The target is the calponin-homology (CH) domain of human leucine-rich repeat and calponin homology domain-containing protein 4.

Target sequence: VPDEKDLMTQLRQVLESRLQRPLPEDLAEALASGVILCQLANQLRPRSVPFIHVPSPAVPKLSALKARKNVESFLEACRKMGVPEADLCSPSDLLQGTARGLRTALEAVKRVGG

Starting nanobody binder, numbered sequentially along the chain: EVQLVESGGGLVQPGGSLRLSCAASGFTFSDYDMSWVRQAPGKGLEWIGTIDDEGEKDYNPSLKSLVTISRDNSKNTLYLQMNSLRAEDTATYYCAADSNGYTEYEDGLKIYWGQGTTVTVSS

The predicted pose of the binder on its target:
């Protein structure tokens, strides 16, 4: 059973490849805003997340409410891509960067990319 | 043309209160997140707080007890109520409007800034 470190490595590789950019060293923190996950969903299937909330130069970080909206949008996109409800995590799993959250993101990639 | 015009700044004594306004035009105000940001002389920008398009508020924790952000979408106006002001609150206060995100069609976040209004807290 892959541990959280292995899942992080796999997810980083998929994200950097699909988004074609390097990601911050602390991936769990980088994913907590939901921005990167929403971008992944749209890369996998265009328009899966119609609006992505992002930090602005006026604001030091994305609010907890906006981050939760992003991860909820990501989970709905995963559902529409065919990830079974049993394989979906909670929004809290993504906000906290748990192993279950990481697996949900990887499952979405497998369902679209094969 | 997008415009954000701050007003209500001036000289105030320590312990006093002040209400700033930001009048907006040239965009759909109700669709934008609105923020207050300040810059003390010789310092960088310091975020004060944001009120989103749904009315939800988020504040800089160090300022939360001193400020209240509100908006009136019918008047296209953003407000900042400041209480118990201190000399360290002397700054230029800016409002900012941002699109709170983007769609795939857009080139990213849109952000607009006002010219600022100066608040001086001095005996």
């Amino acid at each position: 059973v892959p541990d959280e470190k292995d899942l992080m490595t796999q997810l980083r590789q998929v994200l950097e490849s699909r988004l074609q950019r390097p990601l911050p060293e602390d991936l769990a923190e980088a994913l907590a805003s939901g921005v990167i996950l929403c971008q992944l969903a749209n890369q996998l299937r265009p328009r899966s997340v119609p609006f992505i909330h992002v930090p602005s130069p006026a604001v030091p970080k994305l609010s907890a409410l906006k981050a939760r909206k992003n991860v909820e949008s990501f989970l709905e996109a995963c559902r529409k891509m065919g990830v079974p409800e049993a394989d979906l995590c909670s929004p809290s799993d993504l906000l906290q960067g748990t192993a279950r959250g990481l697996r949900t993101a990887l499952e979405a990639v497998k369902r679209v990319g094969g | 043309e997008v415009q954000l015009v701050e007003s209500g700044g001036g000289l105030v004594q320590p312990g006093g209160s002040l209400r700033l306004s930001c009048a907006a035009s040239g965009f759909t105000f109700s669709d934008y997140d609105m923020s207050w940001v300040r810059q003390a002389p010789g310092k960088g920008l310091e975020w004060i707080g944001t009120i989103d398009d749904e009315g939800e508020k988020d504040y800089n924790p160090s300022l939360k007890s001193l400020v209240t952000i509100s908006r009136d979408n019918s008047k296209n106006t953003l407000y900042l109520q400041m209480n118990s002001l201190r000399a360290e609150d002397t700054a230029t206060y800016y409002c900012a409007a941002d699109s709170n995100g983007y769609t795939e069609y857009e080139d990213g976040l849109k952000i607009y800034w006002g010219q600022g209004t100066t608040v001086t807290v001095s005996s």

All structures and changes in binding described here are computed predictions, not measurements.

With the starting design as the incumbent, the G101→N swap lowers predicted affinity for the target. In the binder's CDR3, G101 only grazes target F51, I52, H53 and V54. The mutant cannot be placed on the target with confidence, so its contacts offer no explanation, and glycine stays.

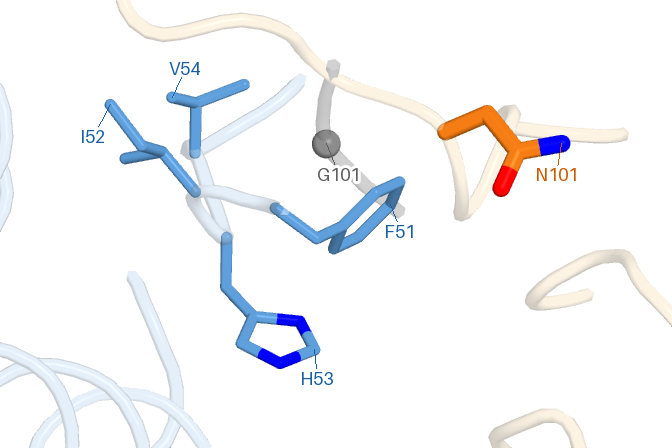
G101→N beside target F51, I52, H53 and V54, with the mutant laid onto the earlier pose (old side chain gray, new one orange, target residues blue). Throughout, dashed lines are the polar contacts of just the one model drawn; the text counts only contacts that most of the models share.

Taken alone, the E54→I mutant is expected to bind about as tightly as the incumbent. In CDR2, binder E54 forms a salt bridge with target K69, whereas isoleucine merely brushes target L65 and K69. That salt bridge therefore seems to contribute little in this design. The swap is not kept.

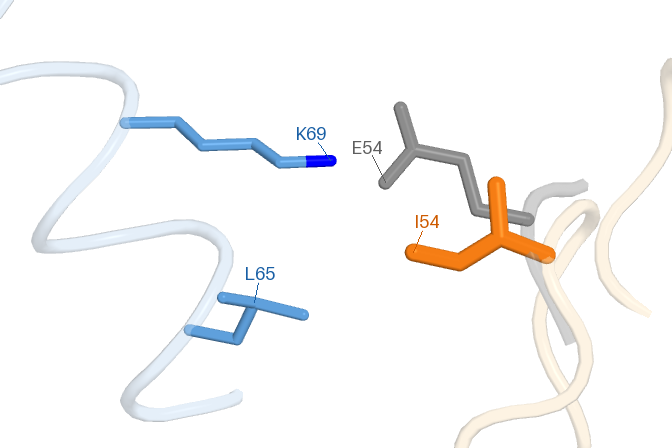
E54→I with target L65 and K69.

The modelled interaction of the N100→G mutant gains strength over the incumbent. In CDR3, binder N100 rests against target F51 and hydrogen-bonds to H53. Glycine trades these contacts for a backbone-to-backbone hydrogen bond with target V54, while the salt bridge from binder D53 to target K66 lapses. Removing the side chain plausibly lets the loop approach the target's main chain and pair with it. This mutant becomes the incumbent.

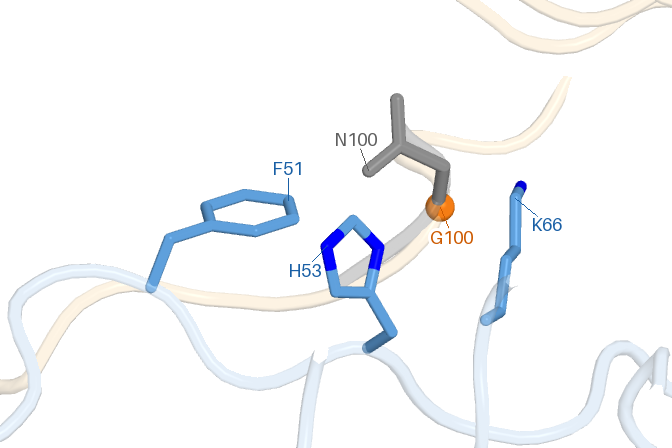
N100→G with target F51, H53 and K66.

The L109→I swap leaves predicted affinity essentially unchanged. Either isomer at this CDR3 position lies against target V54 and S56, suggesting that the branching of the aliphatic side chain matters little. Binder I111 picks up a contact with target A58 to no evident benefit, and leucine is retained.

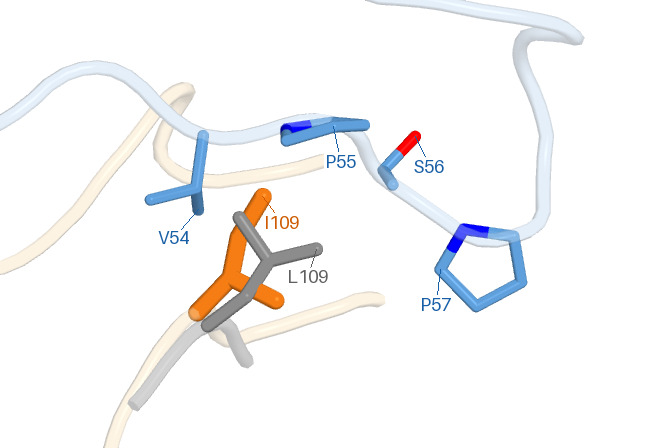
L109→I with target V54, P55, S56 and P57.

The D52→F swap is predicted to leave the nanobody better able to bind. In the incumbent, CDR2 residue D52 hardly reaches target K66, but phenylalanine settles against target V59, L62, S63 and K66. The ring probably helps by covering nonpolar surface, which can include the hydrocarbon stem of a lysine.

Contacts also shift elsewhere. Binder S35 and W47 gain hydrogen bonds to the backbone of target A58, while binder V37, W47 and E54 lose their contacts with target A58, V59 and K69, respectively. F52 is carried forward alongside G100.

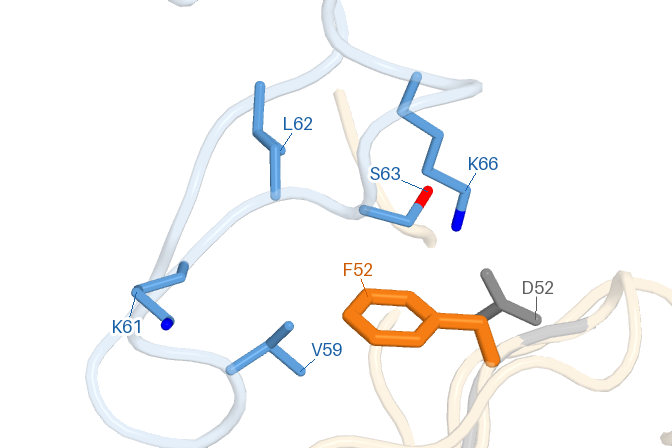
D52→F with target V59, K61, L62, S63 and K66, the old binder laid onto the new pose.

Relative to the incumbent, G100→I reduces computed affinity for the target. Isoleucine restores packing against target F51 but gives up the main-chain hydrogen bond to V54, and binder F52 parts from target K66. New contacts from binder Y105 and I111 do not make up the difference. Backbone pairing appears to be worth more here than side-chain packing, and glycine remains.

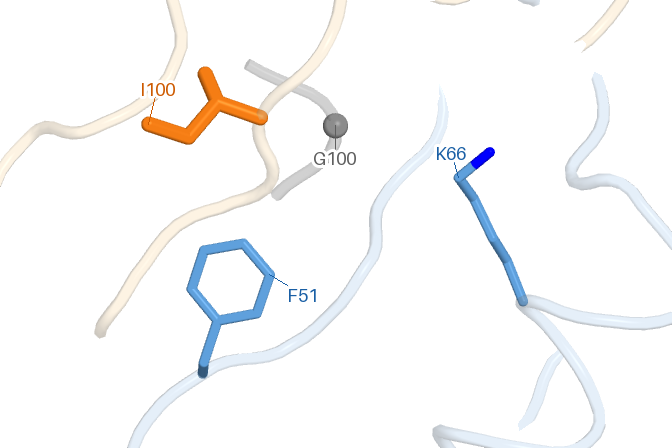
G100→I with target F51 and K66.

On its own, G101→L gives a mutant predicted to bind about as tightly as the incumbent. Where glycine skims target residues F51 to V54, leucine leans on H53, and binder T103 and Y105 gain hydrogen bonds to the target backbone. In exchange, binder Y102 loses its hydrogen bond to target Q39 and its packing against I52, and binder F52 leaves target K66. Gains and losses may cancel, and the swap is not adopted.

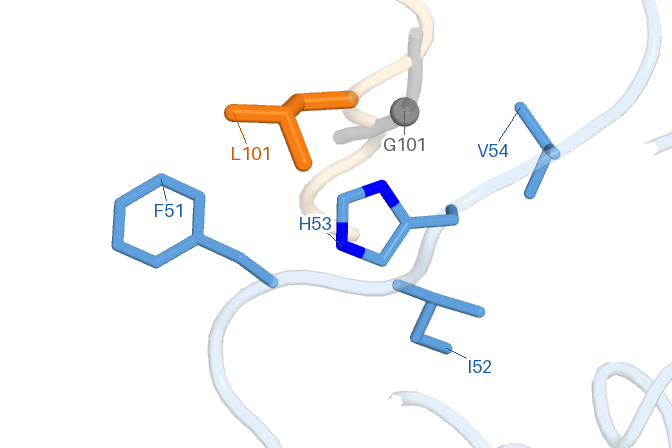
G101→L with target F51, I52, H53 and V54.

The predicted interaction of the D53→Y mutant is much weaker than that of the incumbent. In the current design, CDR2 residue D53 again forms a salt bridge with target K66, whereas tyrosine finds no lasting partner. Binder S35 and T50 also lose their hydrogen bonds to the backbone of target A58, although binder E54 and E56 gain contacts with target K69 and L65. Losing the charge pair may unsettle the wider interface, and aspartate is kept.

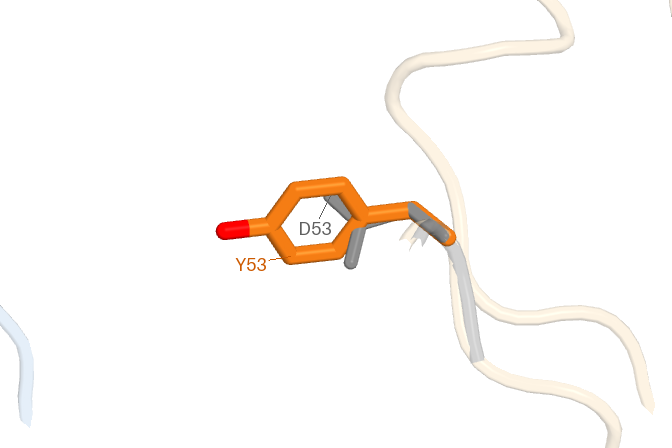
D53→Y, the old binder laid onto the new pose, with no target residue near enough to be drawn.

The D98→R swap severely compromises predicted affinity. In CDR3, binder D98 hydrogen-bonds to target S56 and touches V59. Arginine also bonds to S56 and reaches the backbone of target V54 and P55, but binder L109 loses its hold on V54 and S56, and binder D58 loses a salt bridge with target K61. The long cationic side chain seems to make its contacts at the expense of others, and the mutant is dropped.

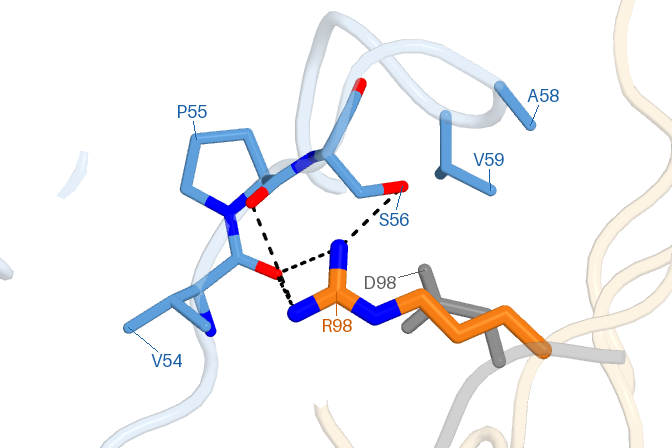
D98→R with target V54, P55, S56, A58 and V59.

The E54→R swap is expected to leave the nanobody far less able to bind. Binder E54 now hydrogen-bonds to target S63, lies against L65 and pairs with K66. Arginine keeps no stable contact, and the bonds from binder S35 and T50 to target A58 disappear. Since uncharged isoleucine is tolerated here in the starting design, the penalty may reflect placing a positive charge near the target's lysines. Glutamate stays.

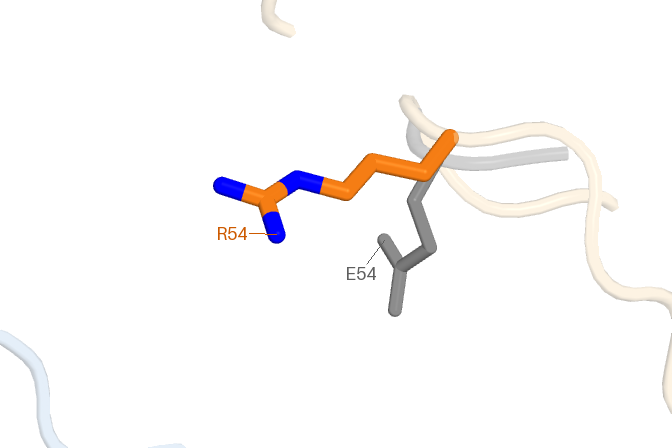
E54→R, the old binder laid onto the new pose, with no target residue close enough to show.

Against the incumbent baseline, G100→Y sharply lowers predicted affinity. Binder G100 pairs with the main chain of target V54, but the tyrosine mutant yields no reliable pose for comparison. A bulky ring may obstruct that close approach, although no contacts are available to confirm it. The swap is discarded.

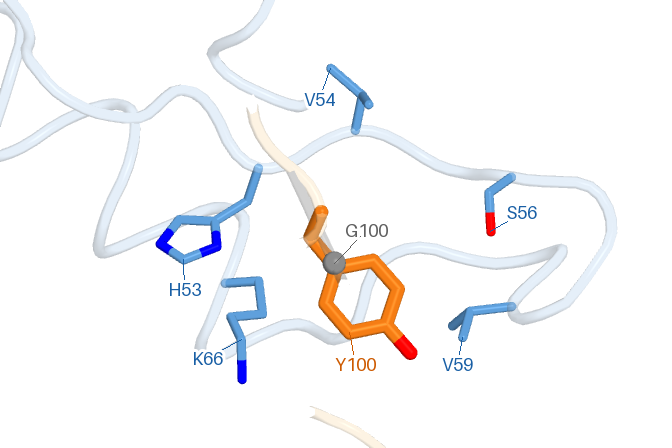
G100→Y with target H53, V54, S56, V59 and K66.

Taken alone, the D33→W mutant is predicted to bind far more tightly than the incumbent. In CDR1, binder D33 forms a salt bridge with target K66, whereas tryptophan spreads across target H53, V59, L62 and K66. The indole probably extends the nonpolar cover provided by binder F52, while the CDR2 acids remain available to balance the lysine's charge.

Nearby, binder E56 takes over the hydrogen bond to target S63 from binder E54 and meets target L65, and E54 regains its salt bridge with target K69. Some contact with target A58 is lost. W33 joins F52 and G100 in the incumbent.

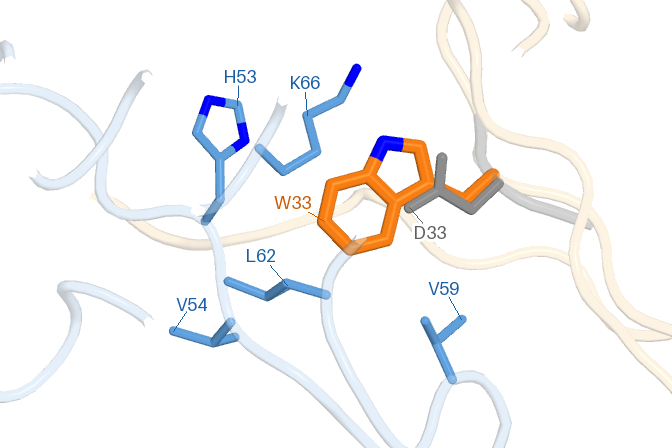
D33→W with target H53, V54, V59, L62 and K66.

The modelled interaction of the D58→N mutant keeps roughly the strength of the incumbent. In CDR2, binder D58 now makes only glancing contact with target K61, L62 and S63, while asparagine hydrogen-bonds to the backbone of K61 and L62. Such bonds may do little more than replace bonds to water. The incumbent is unchanged.

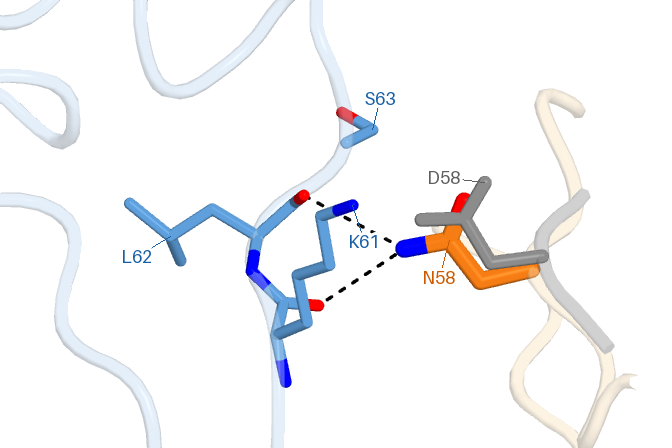
D58→N with target K61, L62 and S63.

The W33→M swap greatly weakens computed affinity. Methionine still reaches target V59 and K66 but lacks the indole's contacts with H53 and L62. Binder E56 also loses its salt bridge with target K66, and renewed contacts with target A58 do not compensate. Hydrophobicity alone seems insufficient at a site suited to a broad, rigid ring, and tryptophan is retained.

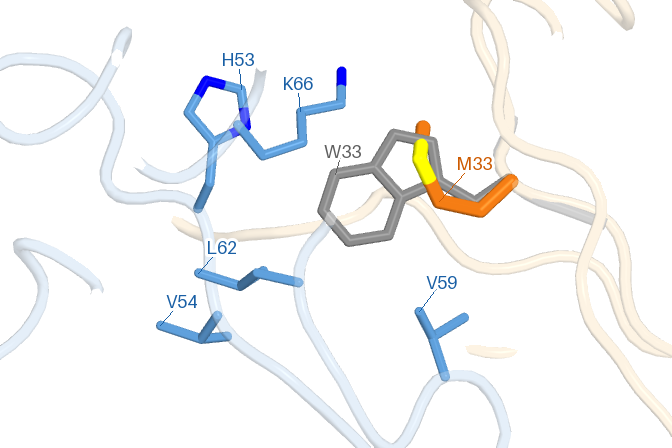
W33→M with target H53, V54, V59, L62 and K66.

The Y105→D swap is predicted to leave the nanobody about as able to bind as before. In CDR3, binder Y105 lies against target R47. Aspartate forms a salt bridge with the same arginine, and binder S35 gains packing against target A58. A ring and a charge pair appear to be comparable ways of engaging R47, and the swap is not carried forward.

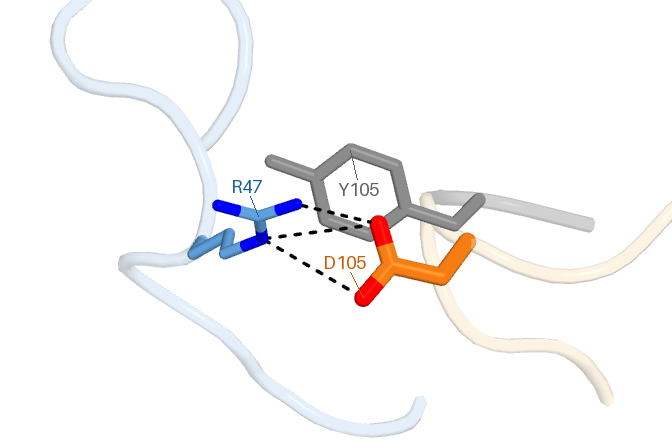
Y105→D with target R47.

With the incumbent as the reference, Y105→W holds predicted affinity near baseline. Tryptophan preserves the contact with target R47 and extends to P50, but binder E104 loses its hydrogen bond to the R47 backbone. The larger ring brings no apparent net benefit, so tyrosine stays.

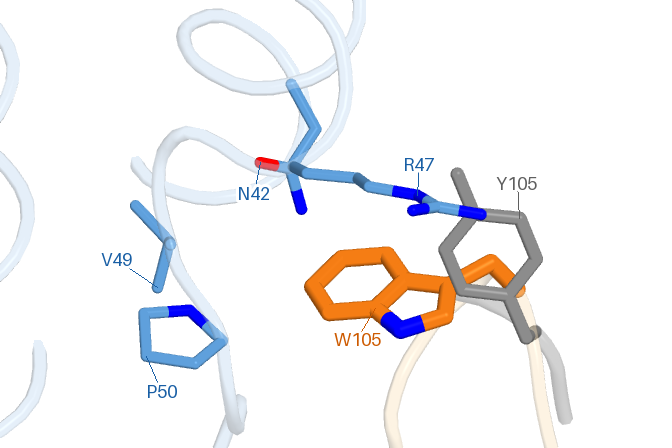
Y105→W with target N42, R47, V49 and P50.

By itself, D98→L gives a mutant expected to bind less tightly than the incumbent. Leucine keeps the contact with target V59, but its side chain cannot hydrogen-bond to S56. Elsewhere in CDR3, binder I111 gains packing against target A58, while binder Y102, E104 and L109 lose contacts with target I52, R47 and V54, respectively. The short, polar aspartate may help seat the whole loop, and it is kept.

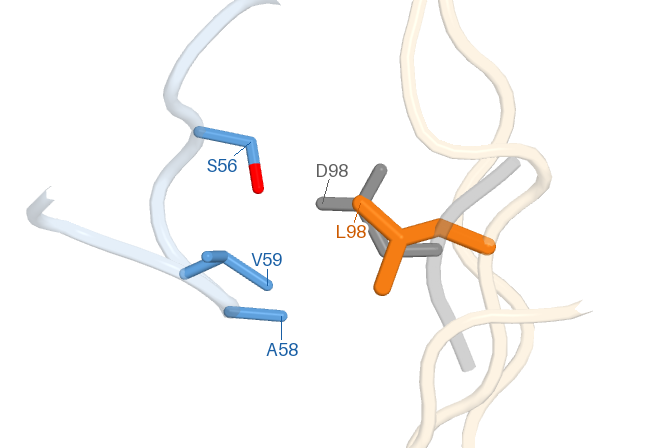
D98→L with target S56, A58 and V59.

The computed interaction of the Y105→F mutant is about as strong as that of the incumbent. Phenylalanine rests against target R47 as tyrosine does, suggesting that the hydroxyl is dispensable. The swap is not adopted.

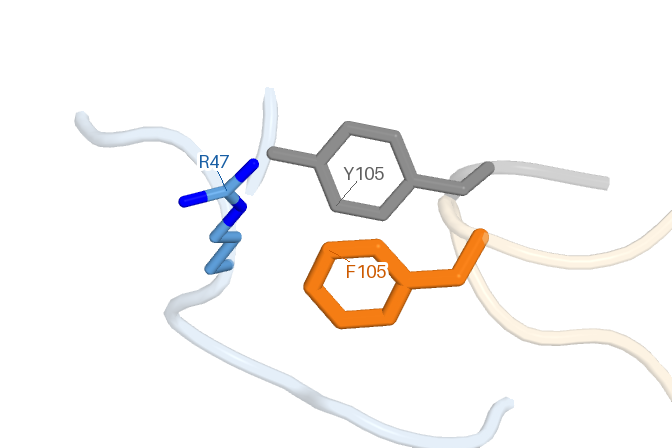
Y105→F with target R47.

The best design overall carries D33→W, D52→F and N100→G. It is predicted to bind far better than the starting nanobody, and its interface is modelled with confidence.

Final sequence: EVQLVESGGGLVQPGGSLRLSCAASGFTFSDYWMSWVRQAPGKGLEWIGTIFDEGEKDYNPSLKSLVTISRDNSKNTLYLQMNSLRAEDTATYYCAADSGGYTEYEDGLKIYWGQGTTVTVSS

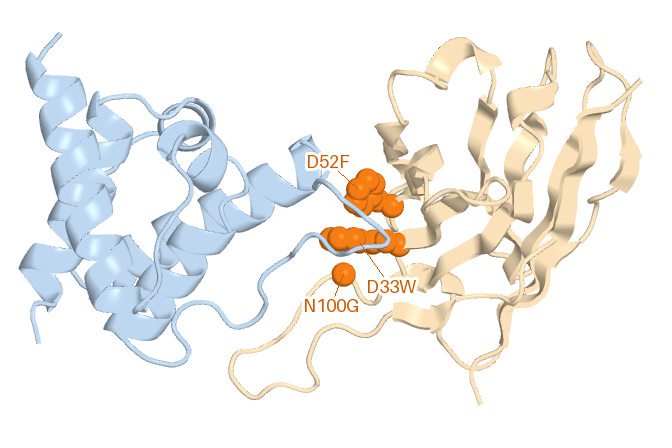
The whole final complex, with the target pale blue, the binder pale orange and the side chains that differ from the start as orange spheres.

The predictions favor a binder that covers target V59, L62 and K66 with aromatic side chains, supplied here by binder W33 and F52. Each ring outperforms the aspartate it replaces, and methionine is a poor substitute at position 33. Around these rings, binder D53, E54 and E56 provide negative charge for target K66, with E54 also reaching K69. Tyrosine at binder position 53 and arginine at 54 are strongly disfavored, although isoleucine at 54 is tolerated in the starting design.

In CDR3, the predictions favor close backbone pairing, from binder G100 to target V54 and from binder Y102 to target I52, with binder D98 bonded to target S56. Glycine fares better at binder position 100 than asparagine, isoleucine or tyrosine, and both arginine and leucine are best avoided at 98. Other binder positions are more permissive: 105 accepts aromatic residues or aspartate, 109 accepts isoleucine, 58 accepts asparagine, and 101 accepts leucine but not asparagine. None of those swaps improves predicted binding, which appears to rest mainly on the aromatic patch, its acidic rim and a closely seated CDR3.